The target is a small DNA-binding protein, with this sequence: MMTKHLNQLDLARRWSMSPRTLERWRWTGEGPRFLKVGKRVVYRLDDIETFEAERMQASTASRTPLQGKTSAN

The site spans helix and loop residues, including aromatic Trp27 and Phe34 and basic Arg24, Arg26, Arg33, Lys36, Lys39 and Arg40.

The binder is a nanobody, numbered sequentially, whose starting placement on the target is uncertain: EVQLVESGGGLVQPGGSLRLSCAASGFTVDDYDMGWFRQAPGQEREFVAAINAYDGSTDYSDSAEGRFTISRDNAKNTVYLQMNSLKPEDTGVYFCARLDVDEYYGQKFVWGQGTQVTVSS

Computed backbone of the complex, before any changes:
């Protein structure tokens, strides 16, 4: 069992996106869970992978399109 | 203990300007990501602008980009939103927010009471 964290720049590089998008998502609640260590933001790898899995599940040969349940408040 | 108090709202004509202030107490604004949201009647609060604690970088919603500027004055422990070129659709209650992280890795906010901005048309 290994706990690994990525900082904002590492995650932005992983997803080929702007770090500013990750910052915006923290305010809007659209991104993965995150932690603060001092003033810095880090993301646990497990939370990143959960987010990825949720976003990818609709691409399998499913009869039902991604329903996009937004039941999380 | 922790408080955010907004001020500077009011009635303004389209094309006008306002500067909102958010006076913080119980913490140092420099230590937290700070931002502004707004809420029109019957709608959810929407993100307007934020300033990052770590490097001071700023972010703006599409509707605010180019017209609004967030800044902070650490000596006064105050965050500002300069709003220029105001439009009727900017009408709403503007809330200052402190972005926290709770122990469960979620976003969490401390909110002010809000200040009304009305752009008459």
């Amino acid at each position: 069992m290994m706990t690994k964290h990525l900082n904002q720049l590492d995650l932005a590089r992983r997803w080929s996106m702007s770090p500013r998008t990750l910052e915006r998502w923290r305010w809007t609640g659209e991104g993965p869970r995150f932690l603060k260590v001092g003033k810095r933001v880090v993301y646990r790898l497990d939370d990143i992978e959960t987010f990825e899995a949720e976003r990818m599940q609709a691409s399998t040969a499913s009869r039902t399109p991604l329903q996009g349940k937004t039941s999380a408040n | 203990e922790v408080q955010l108090v907004e001020s500077g709202g009011g009635l303004v004509q389209p094309g006008g300007s306002l500067r909102l202030s958010c006076a913080a107490s119980g913490f140092t604004v420099d230590d937290y990501d700070m931002g502004w949201f707004r809420q029109a009647p019957g709608q959810e609060r929407e993100f307007v602008a934020a300033i990052n604690a770590y490097d001071g970088s700023t972010d703006y919603s599409d509707s605010a980009e180019g017209r609004f500027t967030i800044s902070r004055d650490n000596a006064k422990n105050t965050v500002y939103l300069q709003m220029n070129s105001l439009k009727p659709e900017d009408t709403g209650v503007y809330f200052c927010a402190r972005l926290d992280v709770d122990e469960y890795y979620g976003q969490k906010f401390v909110w002010g009471q809000g200040t009304q901005v009305t752009v008459s048309s």

All structures and outcomes here are computed, and none has been checked by experiment.

## Variant 1

Q: What does phenylalanine in place of the binder's Gly35 do? This CDR1 glycine has no reliably known contacts.

A: It is expected to hurt binding. The placement stays uncertain, so contacts cannot explain why.

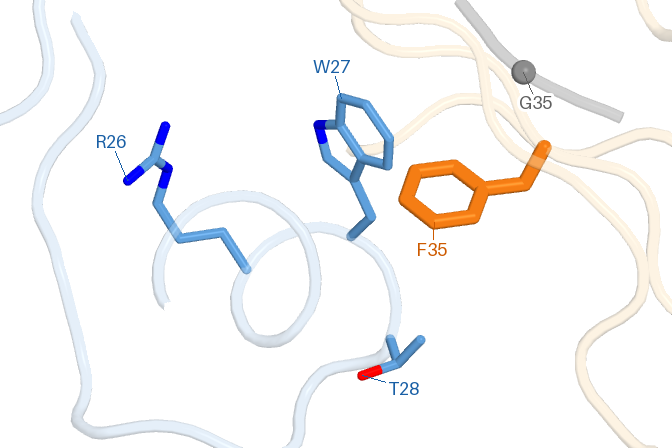
Phenylalanine (orange) in place of Gly35 (gray), with target Arg26, Trp27 and Thr28 (blue). Only one of the repeated predictions is pictured each time, with dashes for its possible hydrogen bonds; only those that persist from model to model count as bonds in the text.

## Variant 2

Q: How does aspartate in place of Asn52, in CDR2, fare?

A: Trading the amide for a negative charge is predicted to impair binding. Neither version docks convincingly.

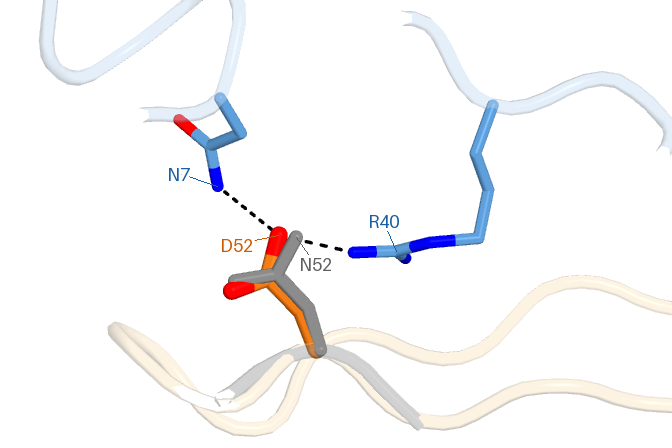
Aspartate in place of Asn52, overlaid, with target Asn7 and Arg40.

## Variant 3

Q: What about arginine in place of Ser57, also in CDR2?

A: The long, positive side chain is expected to hurt binding, again with no trustworthy interface to inspect.

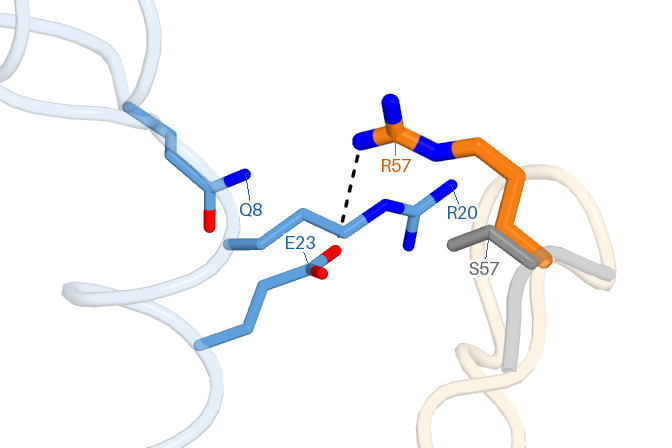
Arginine in place of Ser57, with target Gln8, Arg20 and Glu23.

## Variant 4

Q: What does methionine in place of Gly35 do?

A: It is predicted to impair binding, and the placement remains unsettled. Both replacements add bulk, so space here may be limited.

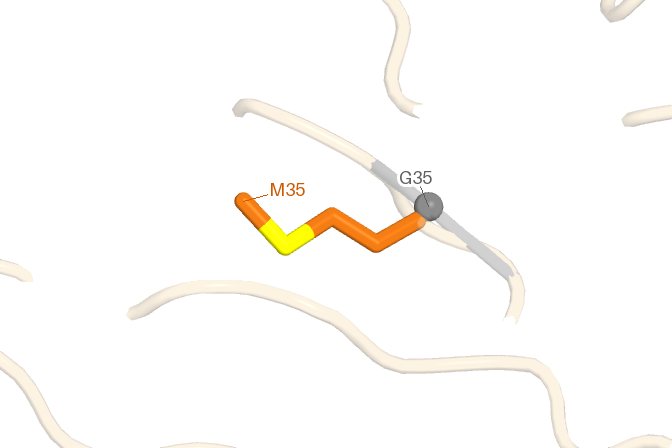
Methionine in place of Gly35, overlaid.

## Variant 5

Q: In CDR3, how does methionine in place of Val101 fare?

A: Predicted binding hardly changes with the longer hydrophobic side chain, and docking stays uncertain.

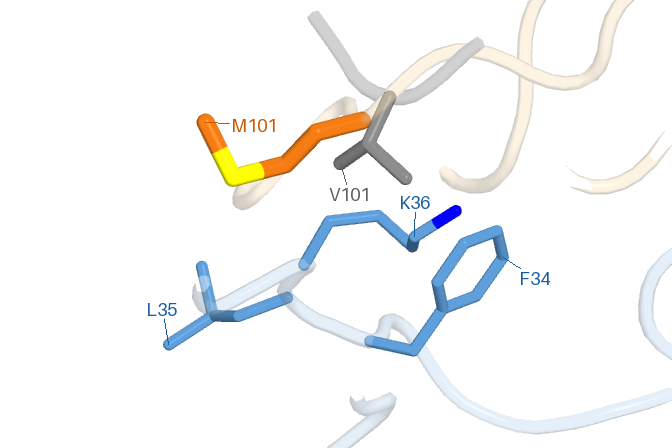
Methionine in place of Val101, with target Phe34, Leu35 and Lys36.

## Variant 6

Q: What follows from glutamate in place of Asp30, in CDR1?

A: Lengthening the acidic side chain is expected to hurt binding. Without a dependable complex, the cause is unclear.

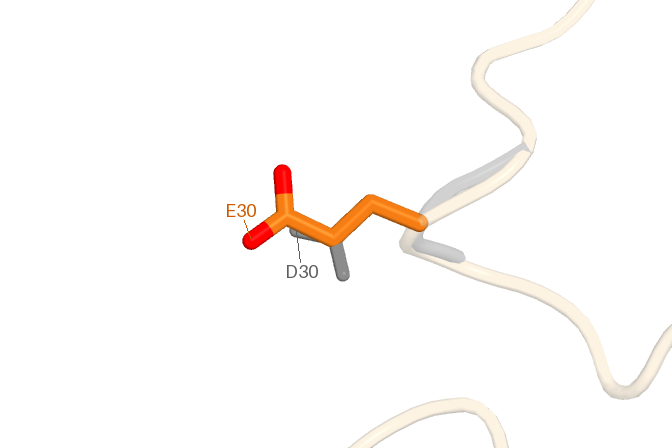
Glutamate in place of Asp30, overlaid.

## Variant 7

Q: What about isoleucine in place of Lys108, in CDR3?

A: This swap of charged for hydrophobic is predicted to impair binding, with no reliable contacts to explain it. The starting design remains the current lead.

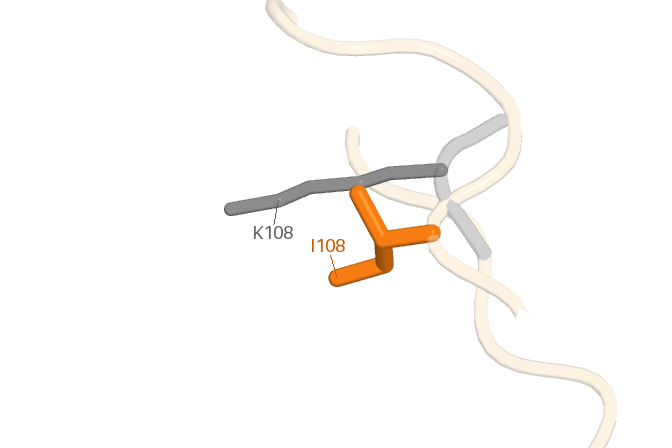
Isoleucine in place of Lys108.

## Variant 8

Q: How does glutamine in place of Leu99, in CDR3, fare?

A: It is predicted to improve binding, and this variant becomes the current lead. The binder now docks credibly, with Gln99 resting against target Trp27 and Phe34 and hydrogen bonding to the backbone of Arg26. Leucine's side chain cannot form that bond, so the amide probably helps anchor the loop.

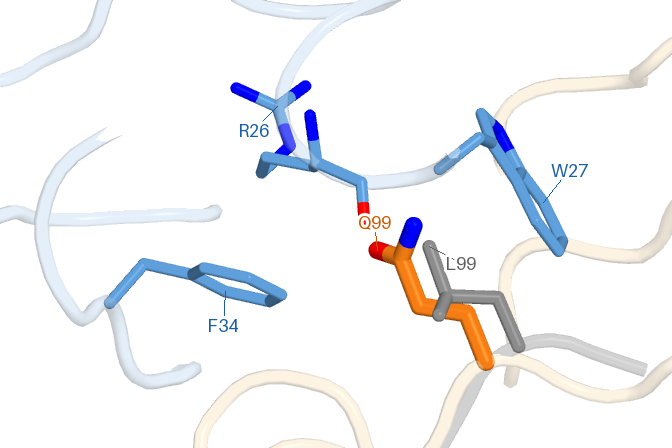
Glutamine in place of Leu99, with target Arg26, Trp27 and Phe34.

## Variant 9

Q: Binder Val101 now lies against target Phe34, Leu35 and Lys36. What does proline in place of Val101 do?

A: Binding is expected to stay about the same, so valine is kept. Proline touches only Lys36, suggesting that valine's other contacts contribute little.

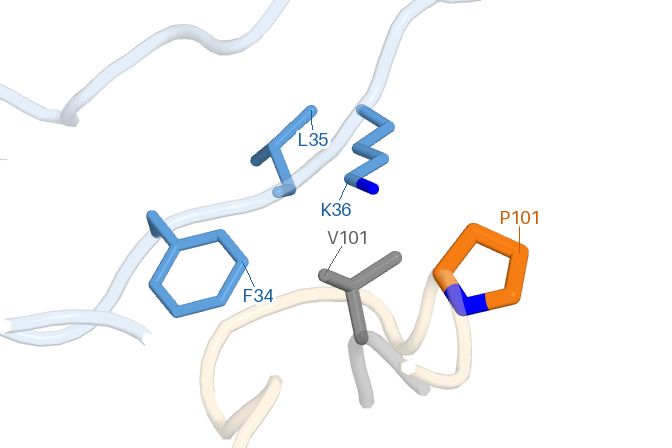
Proline in place of Val101, with target Phe34, Leu35 and Lys36.

## Variant 10

Q: Binder Ala97, at the base of CDR3, grazes target Trp27. What about tryptophan in place of Ala97?

A: It is expected to hurt binding badly. The placement becomes unreliable, probably because the large ring cannot fit where a methyl group sits.

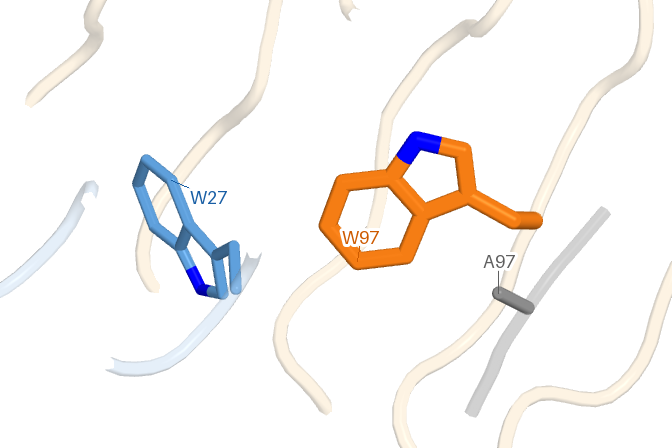
Tryptophan in place of Ala97, with target Trp27.

## Variant 11

Q: Tyr54 in CDR2 contacts target Lys39 and Arg40, hydrogen bonding to the latter. How does glutamate in place of Tyr54 fare?

A: Little change in binding is predicted, and tyrosine stays. Glutamate loses Lys39 but lies against Arg40 and forms a salt bridge with it, apparently an even trade.

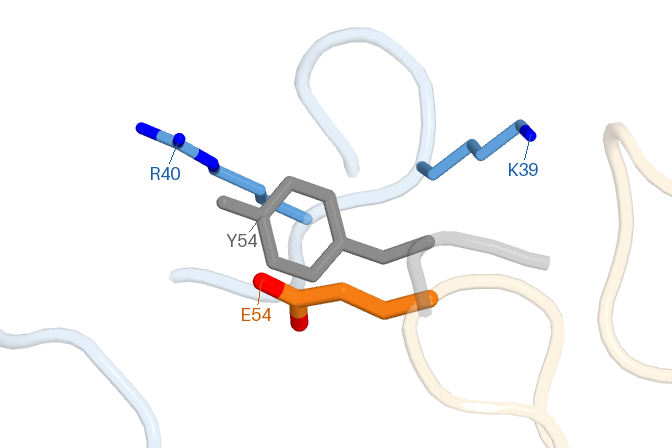
Glutamate in place of Tyr54, with target Lys39 and Arg40.

## Variant 12

Q: Ala50 in CDR2 sits against target Trp27. What does arginine in place of Ala50 do?

A: The mutation is predicted to impair binding severely, and no credible docking survives. Arginine probably crowds Trp27, and its charge may also repel the target's nearby arginines.

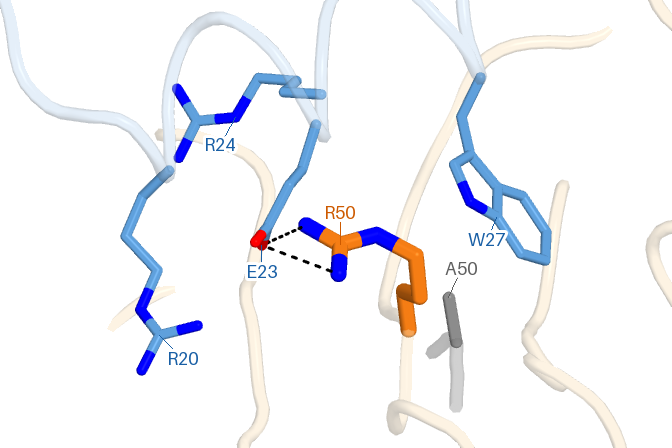
Arginine in place of Ala50, with target Arg20, Glu23, Arg24 and Trp27.

## Variant 13

Q: Asp33 in CDR1 forms a salt bridge with target Lys36. What follows from glutamine in place of Asp33?

A: It is expected to hurt binding greatly, leaving the placement in doubt. Neutral glutamine cannot form the salt bridge, which suggests that this charge pair helps hold the complex together.

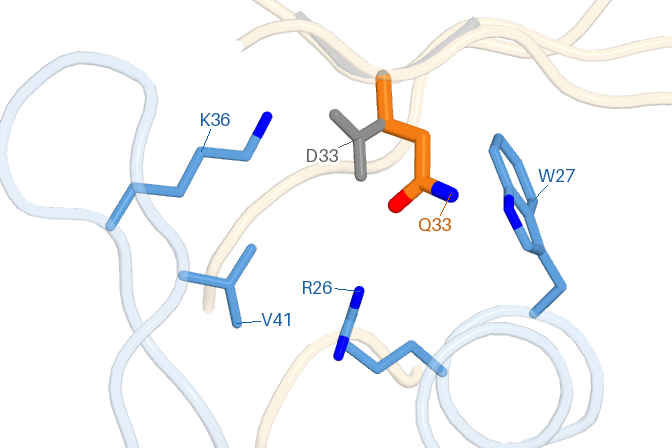
Glutamine in place of Asp33, overlaid, with target Arg26, Trp27, Lys36 and Val41.

## Variant 14

Q: Binder Ser57 brushes target Glu23. What about lysine in place of Ser57?

A: Lysine is predicted to impair binding. It finds no lasting partner, and binder Tyr54 loses its hydrogen bond to target Arg40, although binder Tyr105 gains contact with target Arg33. Given arginine's similar outcome, long positive side chains here may suit this basic site poorly, despite the neighboring acid.

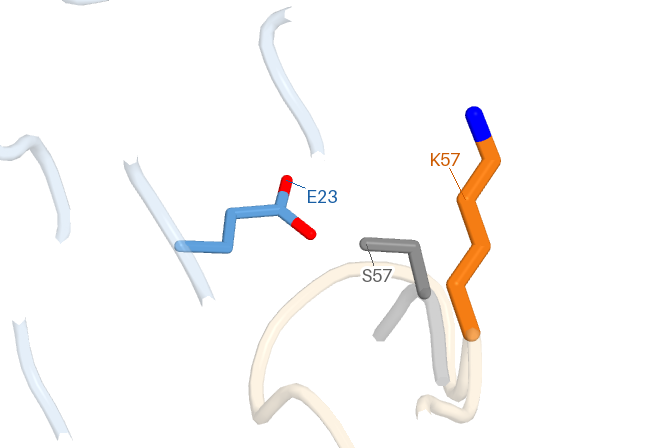
Lysine in place of Ser57, with target Glu23.

## Variant 15

Q: Asp102 in CDR3 only just reaches target Phe34. How does serine in place of Asp102 fare?

A: Predicted binding is much the same, so aspartate stays. Serine makes no persistent contact, while binder Tyr105 gains one with target Arg33. The side chain at 102 seems to matter little.

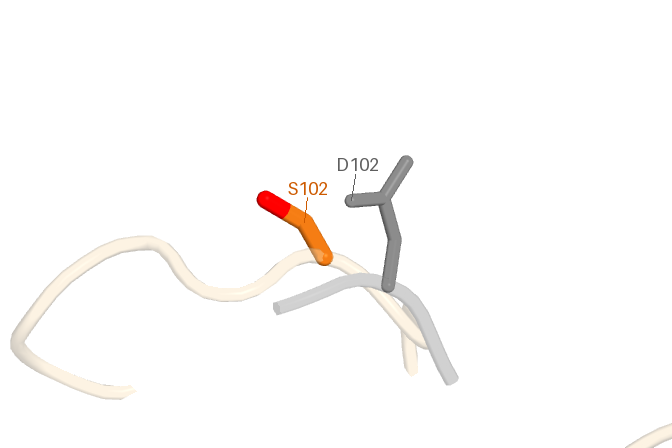
Serine in place of Asp102.

## Variant 16

Q: Binder Val101 still rests against target Phe34, Leu35 and Lys36. What does serine in place of Val101 do?

A: It is expected to help binding, and it joins Gln99 in the current lead. Serine only skims those three residues, but binder Gln99 now reaches target Lys36, and binder Asp102 forms a backbone-to-backbone hydrogen bond with target Phe34. A small polar residue may let the loop settle in a way that valine, proline and methionine do not, though methionine is judged on a different lead.

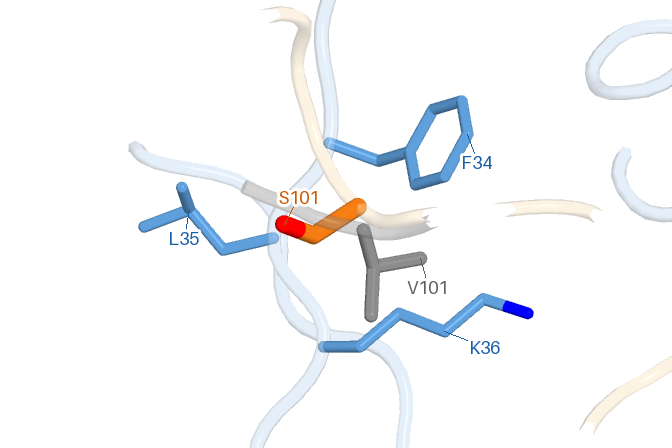
Serine in place of Val101, overlaid, with target Phe34, Leu35 and Lys36.

## Variant 17

Q: Besides that backbone bond, binder Asp102 now leans on target Arg33 and Phe34. What about arginine in place of Asp102?

A: Reversing the charge leaves expected binding about level, and aspartate is retained. Arginine keeps both interactions with Phe34 and hydrogen bonds to the backbones of target Gly29 and Gly31, while binder Glu103 gains contact with target Leu35. The additions bring no clear benefit, so this position may work mainly through its backbone.

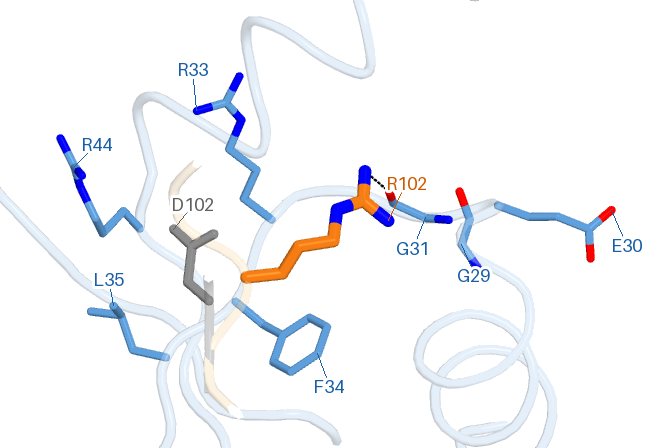
Arginine in place of Asp102, with target residues including Gly29, Gly31, Arg33 and Phe34.

## Variant 18

Q: Tyr104 in CDR3 has no consistent contact with the target. How does aspartate in place of Tyr104 fare?

A: The mutation is predicted to improve binding and enters the current lead. The backbone of Asp104 hydrogen bonds to target Arg33. Binder Ser101 settles against target Phe34, and binder Tyr105 meets target His5 and hydrogen bonds to it. In exchange, target Lys39 loses its salt bridge with binder Asp30 and its contact with Tyr54, and binder Asp102 no longer leans on Arg33. The gain may come from CDR3 repositioning, perhaps aided by negative charge near a basic surface.

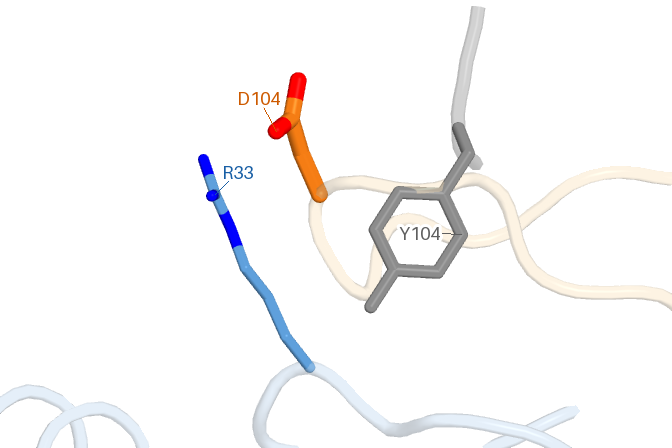
Aspartate in place of Tyr104, overlaid, with target Arg33.

## Variant 19

Q: Thr28 in the binder's CDR1 has no lasting target contact. What does serine in place of Thr28 do?

A: No real change in binding is expected, and threonine stays. Serine also finds no partner, so the lost methyl group probably matters little.

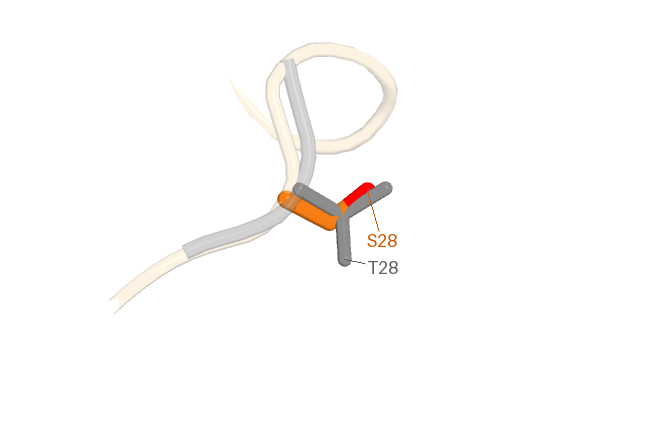
Serine in place of binder Thr28.

## What the predictions favor

The best design carries glutamine in place of Leu99, serine in place of Val101 and aspartate in place of Tyr104. It is predicted to bind far better than the start, with moderate confidence in the modelled interface.

Its sequence is: EVQLVESGGGLVQPGGSLRLSCAASGFTVDDYDMGWFRQAPGQEREFVAAINAYDGSTDYSDSAEGRFTISRDNAKNTVYLQMNSLKPEDTGVYFCARQDSDEDYGQKFVWGQGTQVTVSS

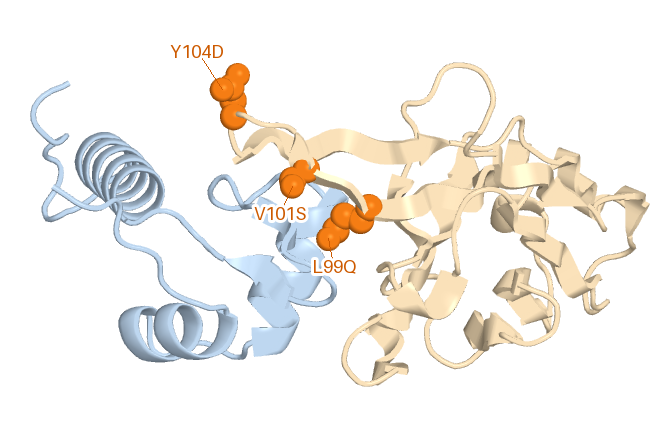
The final complex, with the target pale blue, the binder pale orange and the mutated side chains as orange spheres.

In the model, target Trp27 is surrounded by binder Phe37, Phe47, Ala50, Gln99 and Phe109, while target Phe34 meets Gln99, Ser101, Tyr105 and Gln107. Binder Asp33 and Asp59 form salt bridges with target Lys36 and Arg24, respectively. The binder's three phenylalanines, Asp59, Tyr105 and Gln107 are never varied, so their importance is inferred from contacts alone.

The predictions favor a binder with an amide at 99 that can hydrogen bond to the target's backbone, a small polar residue at 101, aspartate at 33 and 104, and small side chains at 50 and 97 that leave room for target Trp27. Binder positions 28, 54 and 102 tolerate the replacements tried. The predictions argue against long positive side chains at 57 and, less securely, bulk at 35. Above all, they disfavor large residues at 50 or 97 and losing the negative charge at 33.